# Varying a minibinder against a Bacillaceae DUF5348 domain-containing protein

The target was a DUF5348 domain-containing protein from Bacillaceae: MIFDVKDQKWKLWFGQQSYDTFEGMYFEIRIFNHYHRTSLGKEEGWFVTMEEDVSFDLRIFEVYKIRIISTELLTLFDDVPPF

The starting design was a 94-residue minibinder: SQEEIDKLFLQILENAKKLRRALLAGDKRLIDILVPRILKLMKQLAALMFGLDIGSITAKAAYTYDKKGRKHLTVTARDKNGNILFRQRVRADN

Predicted complex (target, then binder):
Amino acid sequence: MIFDVKDQKWKLWFGQQSYDTFEGMYFEIRIFNHYHRTSLGKEEGWFVTMEEDVSFDLRIFEVYKIRIISTELLTLFDDVPPF
Amino acid sequence: SQEEIDKLFLQILENAKKLRRALLAGDKRLIDILVPRILKLMKQLAALMFGLDIGSITAKAAYTYDKKGRKHLTVTARDKNGNILFRQRVRADN
């Protein structure tokens, strides 16, 4: 997941294909050595919310590794197939 | 080391989940234990992540409200210039 400065949003990259993110989107994000199930949020800055309503700020210059959960996979396929 | 940073983050996360449950229960005694513990851990994490002296880092807790009016206990570690190094929010209402 890489922040796009022109579009002012996070984009998910799978190979050479990118997908827009949206506020409230669910995914697993790797923080250090562990994946956490999170949702994307925005206030004055960007953050992810984990289970039990614990949130952490994202750093816009950092590249985050992500995994798609099955629910969000259906959302990604609504408009354009990833392949 | 990256292993130490990972350990500290997991400790912060576990204590934050406990703090969420303490806030929901109105357990003031447990809140008063968990908040200082999280502040200390956040200073340690920020120092390791950014290669800073731990004495140069200020960590504070405050109640904040998001755009939807939801209450959070927000914990922020800042450098000597006031820049946010690490910020965590724990929802403080239902």
């Amino acid at each position: 997941m890489i922040f796009d400065v022109k579009d002012q949003k996070w984009k998910l990259w799978f190979g050479q294909q990118s997908y827009d993110t949206f506020e409230g989107m669910y995914f697993e994000i790797r923080i250090f050595n562990h994946y956490h199930r999170t949702s994307l949020g925005k206030e004055e800055g960007w953050f992810v919310t984990m289970e039990e309503d614990v949130s952490f700020d994202l750093r816009i210059f950092e590249v985050y590794k992500i995994r798609i959960i099955s629910t969000e996979l259906l959302t990604l396929f609504d408009d354009v197939p990833p392949f | 080391s990256q292993e130490e940073i990972d350990k500290l983050f997991l400790q912060i996360l576990e204590n934050a989940k406990k703090l969420r449950r303490a806030l929901l229960a109105g357990d003031k005694r447990l809140i008063d234990i968990l908040v200082p513990r999280i502040l200390k851990l956040m200073k340690q994490l920020a120092a390791l992540m950014f290669g800073l002296d731990i004495g140069s880092i200020t960590a504070k807790a405050a109640y904040t409200y998001d755009k939807k009016g939801r209450k959070h206990l927000t914990v922020t570690a800042r450098d000597k210039n006031g820049n946010i190094l690490f910020r965590q929010r724990v929802r403080a209402d239902n």

The site centred on target residues D53 to D57, which paired backbone to backbone with the binder's third strand. The binder's first helix covered hydrophobic target residues I31, F32, M50, V54 and F56 and reached the target's acidic E52 and D53.

All structures and changes in binding were computed, with nothing measured in the lab. Each step was compared with the baseline, the best design up to that point. Residues belong to the binder unless identified as the target's.

## Step 1: D6E/R20K

In helix 1, D6 lay against target F32 and N33 and hydrogen-bonded to target H34, while R20 formed a salt bridge with target D53. Predicted affinity fell sharply, and the start remained the baseline.

E6 and K20 kept those polar links, though K20 no longer rested against target D53 and V90 left target V54. Preserving charge was evidently not enough, but neither mutation could be blamed alone.

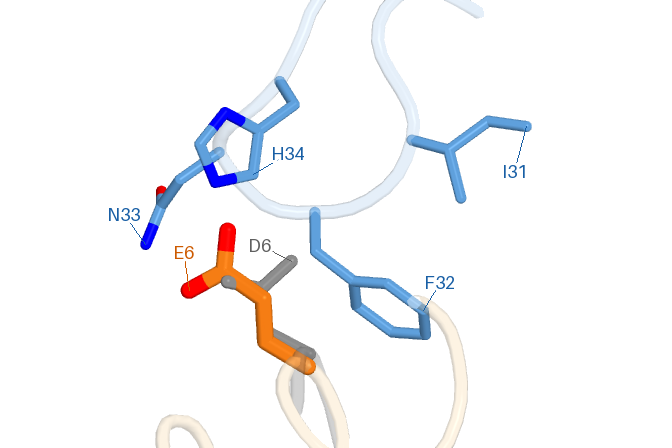
D6E beside target I31, F32, N33 and H34, with the old side chain gray, the new one orange and target residues blue. Throughout, dashed lines are the polar contacts of just the one model drawn; a bond that most other predictions lack is treated as absent in the text.

## Step 2: F50M

F50, in helix 2, leaned on target R59. The F50M variant was expected to bind on par with the baseline and was not kept.

Methionine only grazed the arginine, suggesting that the ring's contact contributed little.

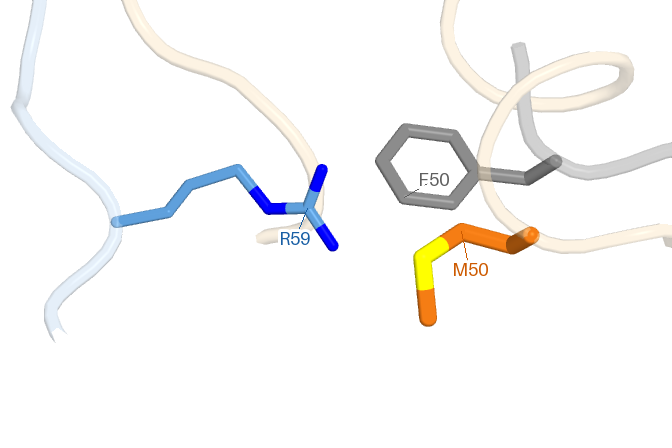
F50M near target R59.

## Step 3: R91N

R91, in strand 3, touched target D53 and shared a backbone hydrogen bond with it. R91N likely disfavored complex formation and was dropped.

Asparagine retained both contacts, but V90 lost target V54. Removing a positive charge beside an acidic stretch may have been the cost.

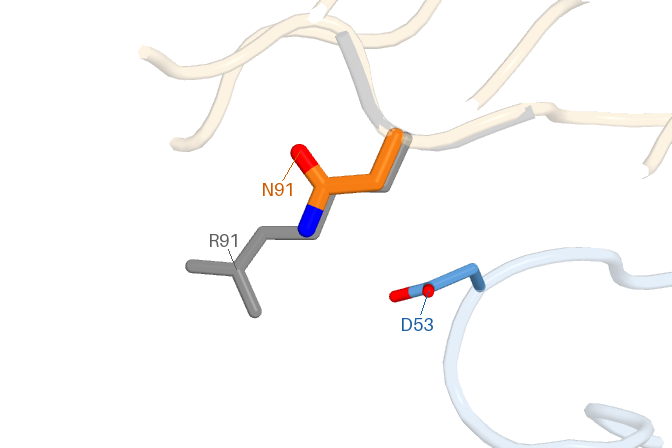
R91N next to target D53.

## Step 4: A47S/A59V

Neither A47 in helix 2 nor A59 in strand 1 made lasting contact with the target. With A47S/A59V, the binder was predicted to bind much as before, so the baseline stood.

The new side chains also stayed clear of the target, which probably explained their lack of effect.

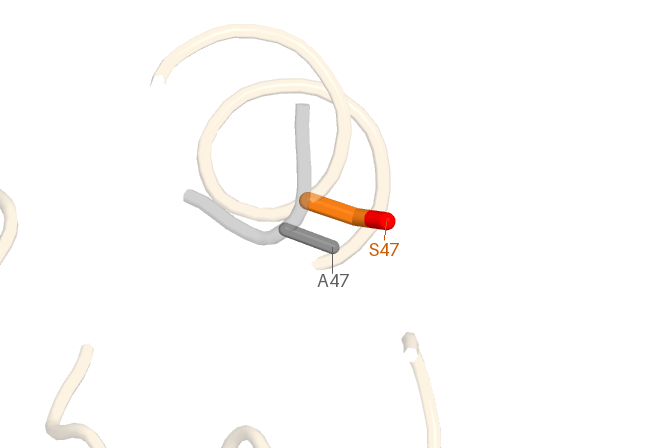
A47S, with no target residue close enough to show.

## Step 5: L13Y

L13, in helix 1, sat against target M50 and F56. Predicted affinity improved, and L13Y entered the baseline.

Tyrosine kept both contacts, reached target V54 and hydrogen-bonded to the backbone of target E51. D6 also gained contacts with target I31 and the backbone of target F32. Tyrosine plausibly suited this border between nonpolar and polar surface, its ring covering the former and its hydroxyl engaging the latter.

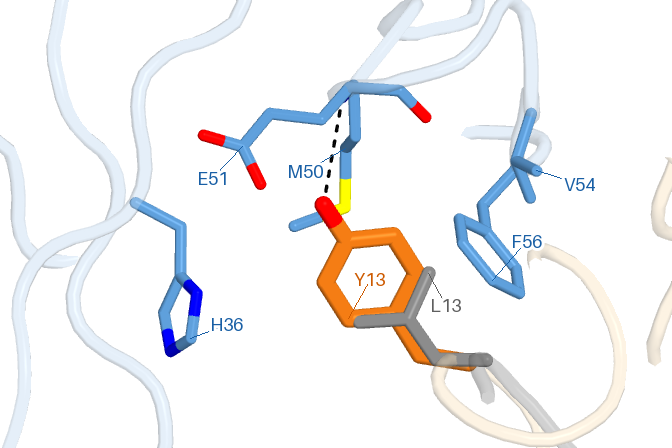
L13Y among target H36, M50, E51, V54 and F56.

## Step 6: K17N/R91L

K17, in helix 1, lay along target E52, and R91 now had a salt bridge to target D53. The K17N/R91L variant was expected to bind far more weakly than the baseline and was discarded.

N17 still touched target E52, and L91 preserved the strand pairing, but the salt bridge was gone and F9 left target M50. Taking two positive charges away from this acidic patch was a likely cause.

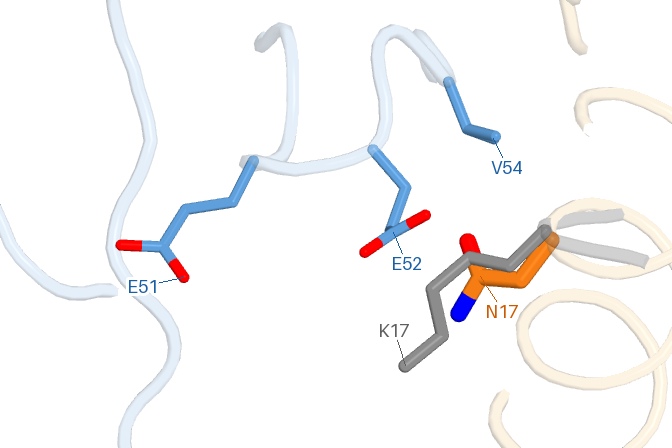
K17N with target E51, E52 and V54.

## Step 7: A16G/M49K

A16, in helix 1, touched target V54, while M49, in helix 2, rested on target R59. A16G/M49K likely favored complex formation, and both mutations joined L13Y in the baseline.

G16 scarcely reached target V54, but K49 formed a salt bridge with target E62. The L85 backbone gained a hydrogen bond to target R59, and V90 regained target V54. The new charge pair offered a reasonable explanation, although neither mutation was tested alone.

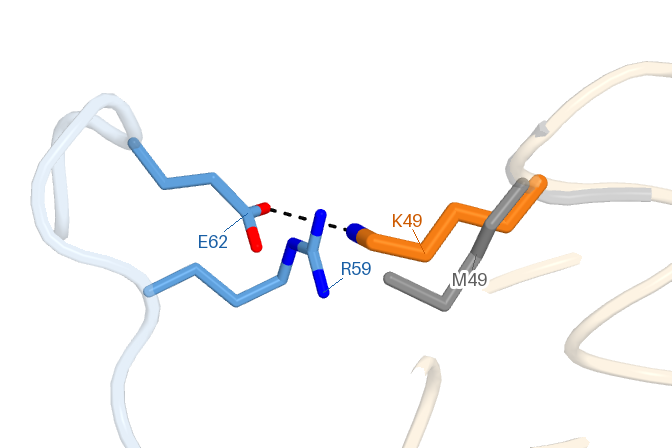
M49K near target R59 and E62.

## Step 8: L85E/R89S

In strand 3, the backbones of L85 and R89 hydrogen-bonded to target R59 and S55, respectively, and the R89 side chain paired with target D57. With L85E/R89S, modelled binding was about as before, and the pair was not adopted.

Both backbone bonds survived. E85 gained a salt bridge to target R59 as S89 gave up the one to target D57, so the changes may have cancelled, or both may have mattered little.

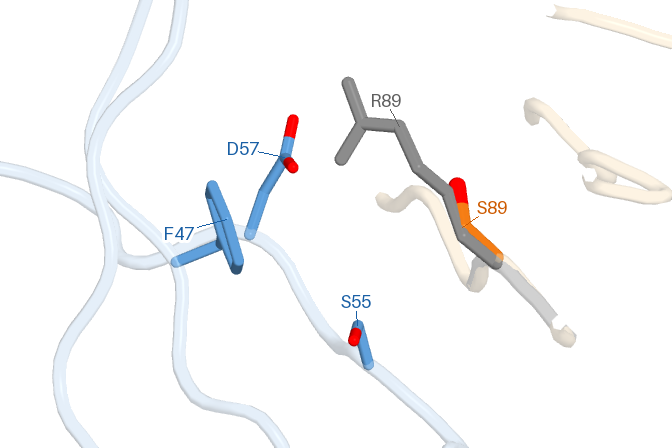
R89S beside target F47, S55 and D57.

## Step 9: F50Y/K60S

F50 contacted target R59, whereas K60, in strand 1, had no regular target partner. Predicted affinity was retained, leaving the baseline unchanged.

Y50 added a hydrogen bond to target R59, and S60 stayed out of the interface. An extra hydrogen bond can bring little when water serves both partners equally well, as may have happened here.

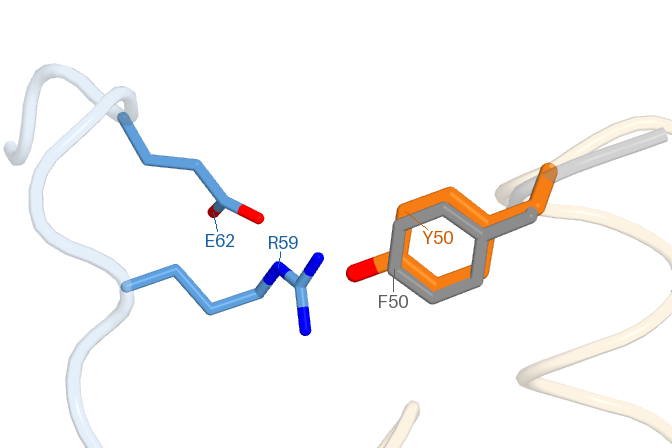
F50Y with target R59 and E62.

## Step 10: Y13K/K67W

Y13 covered target M50, V54 and F56 and bonded to the backbone of target E51. K67, in a loop, had a salt bridge to target E23 and hydrogen bonds to target K42 and E43. The variant was expected to bind more weakly than the baseline and was set aside.

K13 found polar partners in target H36 and E51 but lost target V54. W67 held only target E43. Poorer hydrophobic coverage, the lost loop contacts or both could have outweighed the gains.

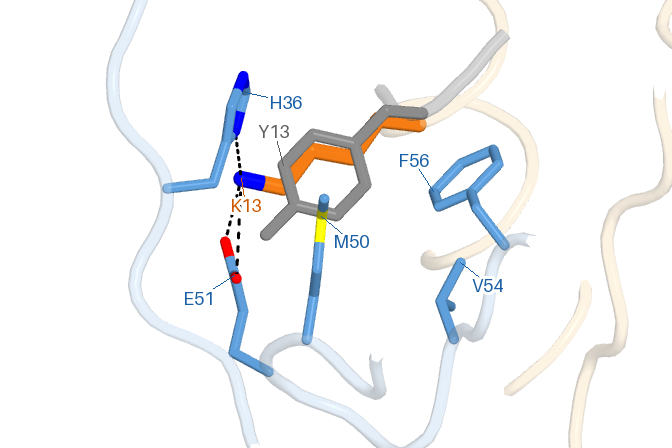
Y13K among target H36, M50, E51, V54 and F56.

## Step 11: Y13L

This mutation returned Y13, with its hydrophobic contacts and its bond to target E51, to the starting leucine. Y13L likely disfavored complex formation, so tyrosine stayed.

Leucine touched target M50, V54 and F56 but could not make the hydrogen bond. D6 lost target I31 and F9 lost target M50, though K17 gained a salt bridge to target E51. Together with step 5, this suggested that tyrosine's hydroxyl and larger ring offered more than a simple hydrophobic side chain.

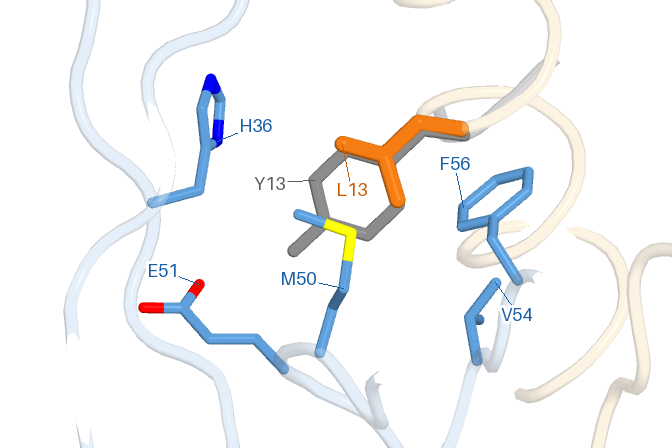
Y13L surrounded by target H36, M50, E51, V54 and F56.

## Step 12: R20K/R87K

R20 and strand 3's R87 formed salt bridges with target D53 and D57, respectively. With R20K/R87K, the binder was predicted to hold the target less tightly, and both arginines remained.

K87 reproduced the old contacts, whereas K20 traded its salt bridge for a hydrogen bond to the backbone of target E52. That pointed tentatively to position 20, although K20 had kept the bridge in step 1 and was never tested alone.

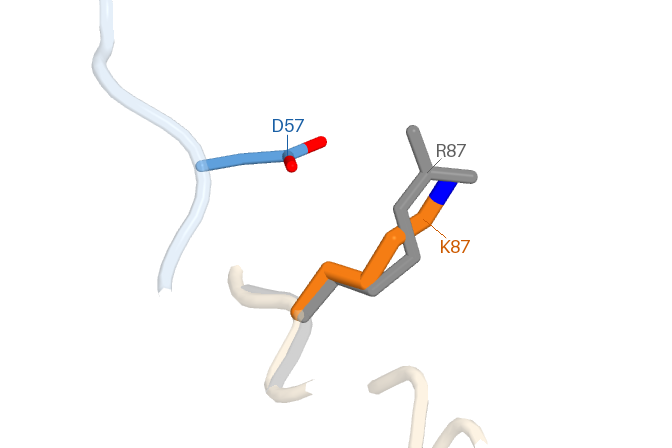
R87K opposite target D57.

## Step 13: D66E/V90S

D66, in strand 1, sat near the like charge of target E43, and V90, in strand 3, rested on target V54. Predicted affinity diminished, and the baseline was kept.

E66 pressed against target E43, while S90 only brushed target D53 and V54. Y13 lost target F56, and K67 lost target E23. Both charge repulsion and looser hydrophobic packing were plausible causes.

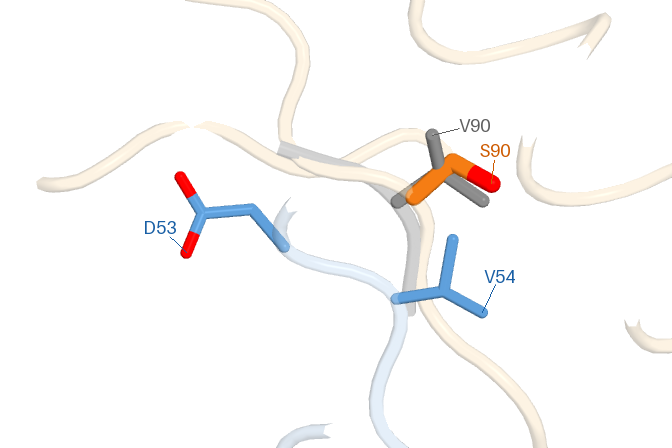
V90S near target D53 and V54.

## Step 14: G16Y/K67E

G16 hardly touched target V54, while K67 engaged target E23, K42 and E43. For G16Y/K67E, expected binding was weaker than the baseline's, and neither mutation was carried forward.

Y16 reached target V54 and F56, but Q88 lost the former and F86 the latter. E67 gave up the lysine's salt bridge and hydrogen bonds and put a negative charge beside target E43. Crowding and repulsion may both have contributed.

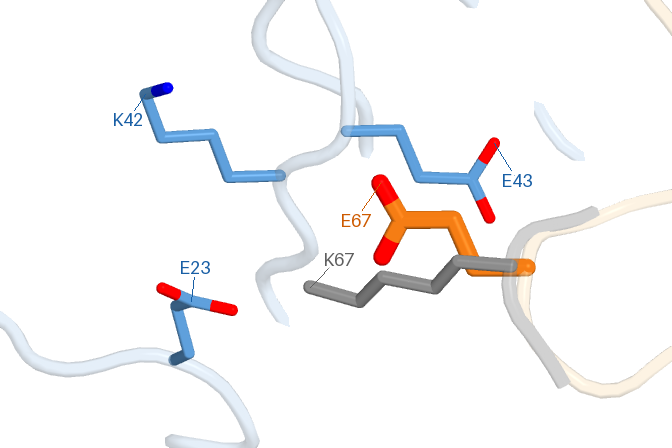
K67E beside target E23, K42 and E43.

## Step 15: D6I/F86L

D6 touched target I31 and F32, hydrogen-bonding to the latter's backbone, and F86, in strand 3, met target F56. D6I/F86L likely hindered complex formation and was dropped.

I6 kept only its packing against target F32, L86 made no lasting contact, and E3 and K7 came away from target F32. Isoleucine cannot supply a side-chain hydrogen bond, which may have loosened this end of helix 1, though the step did not separate the mutations.

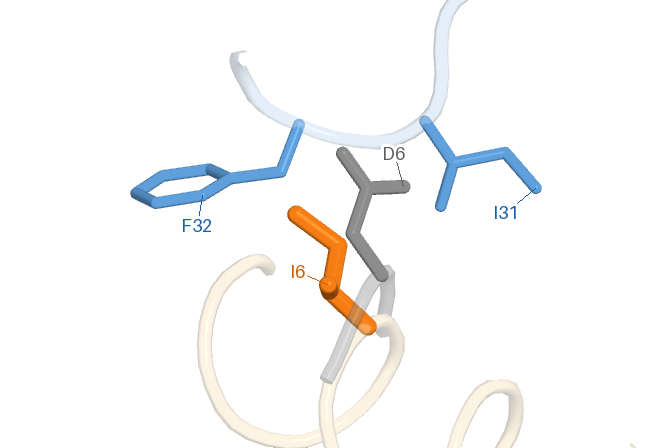
D6I next to target I31 and F32.

## Step 16: K17H/R21Y

K17 and R21, both in helix 1, converged on target E52, with R21 forming a salt bridge. With K17H/R21Y, the binder was predicted to bind far less avidly, so the baseline held.

Both rings touched target E52, but the salt bridge disappeared, as did the hydrogen bond from Y13 to target E51. Largely neutral side chains were probably poor substitutes for positive charges here.

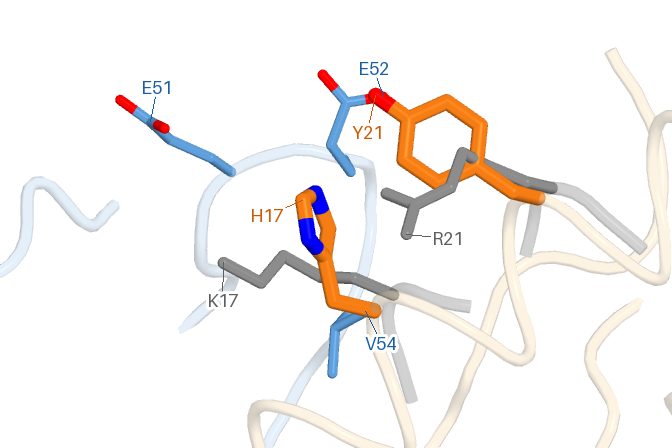
K17H/R21Y with target E51, E52 and V54.

## Step 17: R20L/R91K

R20 and R91 each formed a salt bridge with target D53. Computed affinity dropped steeply, and the variant was discarded.

L20 touched only target E52. K91, although positive and still against target D53, made neither the salt bridge nor the backbone hydrogen bond. K67 also lost target E23 and K42. Depriving target D53 of both charge pairings probably weakened this end of the paired strands.

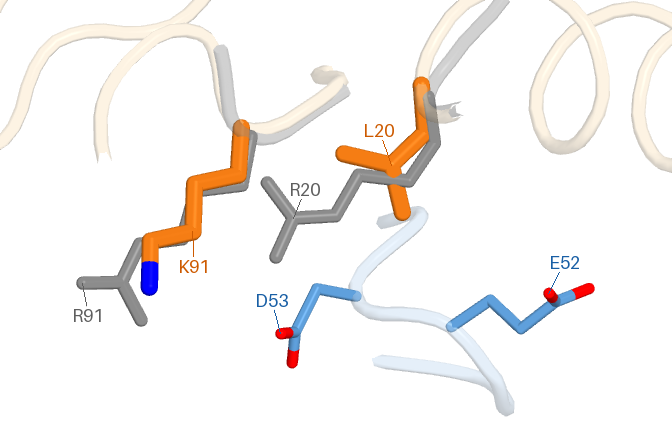
R20L/R91K around target E52 and D53.

## Step 18: F86I

F86 lay against target F56. The F86I variant was expected to bind about as well as the baseline and was not adopted.

Isoleucine had no persistent target contact, so the aromatic pairing seemed dispensable. This made D6I the likelier source of the loss in step 15, though leucine and isoleucine need not behave alike.

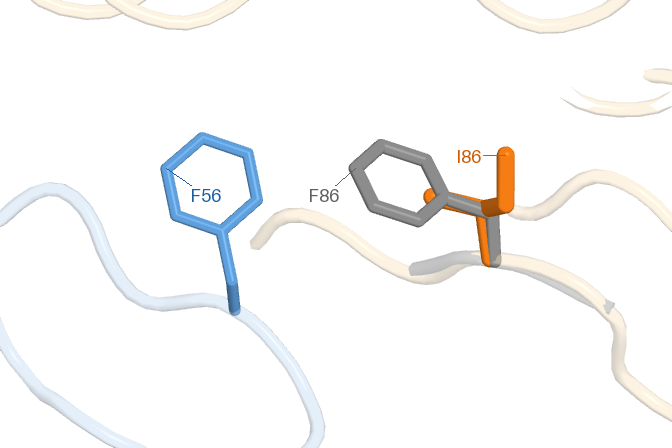
F86I near target F56.

## Step 19: K17F

K17 rested on target E52 without forming a salt bridge. K17F likely disfavored complex formation by a wide margin, and lysine stayed.

Phenylalanine still touched target E52, but R21 lost its salt bridge there, K67 lost target E23 and F9 lost target M50. This single mutation isolated the importance of position 17. Like the asparagine and histidine variants, it fitted a need for positive charge near the target's acidic loop.

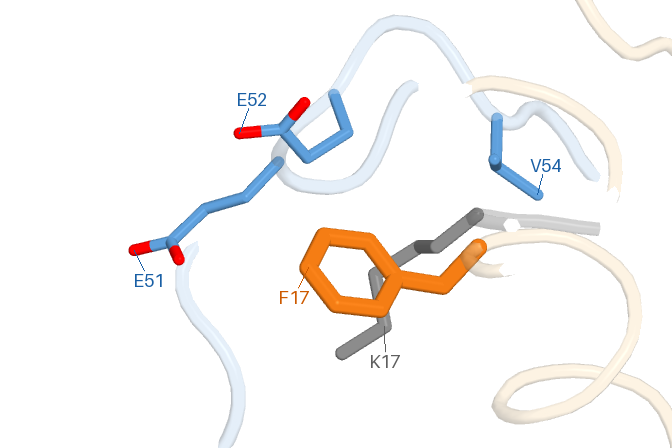
K17F beside target E51, E52 and V54.

## The final design

The best design, L13Y/A16G/M49K, was predicted to bind far better than the start, with a confidently modelled interface: SQEEIDKLFLQIYENGKKLRRALLAGDKRLIDILVPRILKLMKQLAALKFGLDIGSITAKAAYTYDKKGRKHLTVTARDKNGNILFRQRVRADN

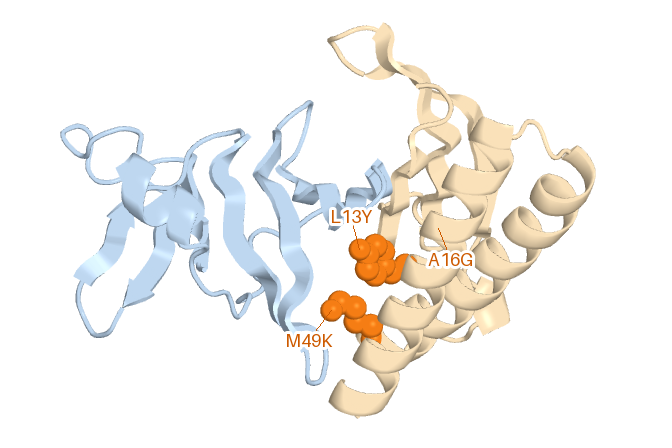
The final complex, with the target pale blue, the binder pale orange and side chains that differ from the start as orange spheres.

## What this target wants from a binder

The predictions favored positive side chains facing target E52 and D53, supplied by K17, R20, R21 and R91. Every large loss involved at least one of these, and single mutations supported K17 and R91 directly. Lysines at 49 and 67 reached further acidic sites, target E62 and E23, although both positions were only changed alongside others.

Over target M50, V54 and F56, the models favored tyrosine at 13, which combined hydrophobic coverage with a hydrogen bond to the target's backbone. Nonpolar F9, I12 and V90 helped cover this patch, and the best design had tiny G16 beside it. D6 hydrogen-bonded to target F32, while the backbones of residues 87, 89 and 91 paired with the target's strand. Positions 47, 50, 59, 60, 85, 86 and 89 each tolerated at least one substitution.

The predictions argued against neutral residues at 17 or 91, against leucine or lysine at 13, and against assuming that lysine can replace arginine near target D53. Less firmly, because the evidence came from paired mutations, they disfavored a nonpolar residue at 6, bulk at 16, a small polar residue at 90 and more negative charge close to target E43.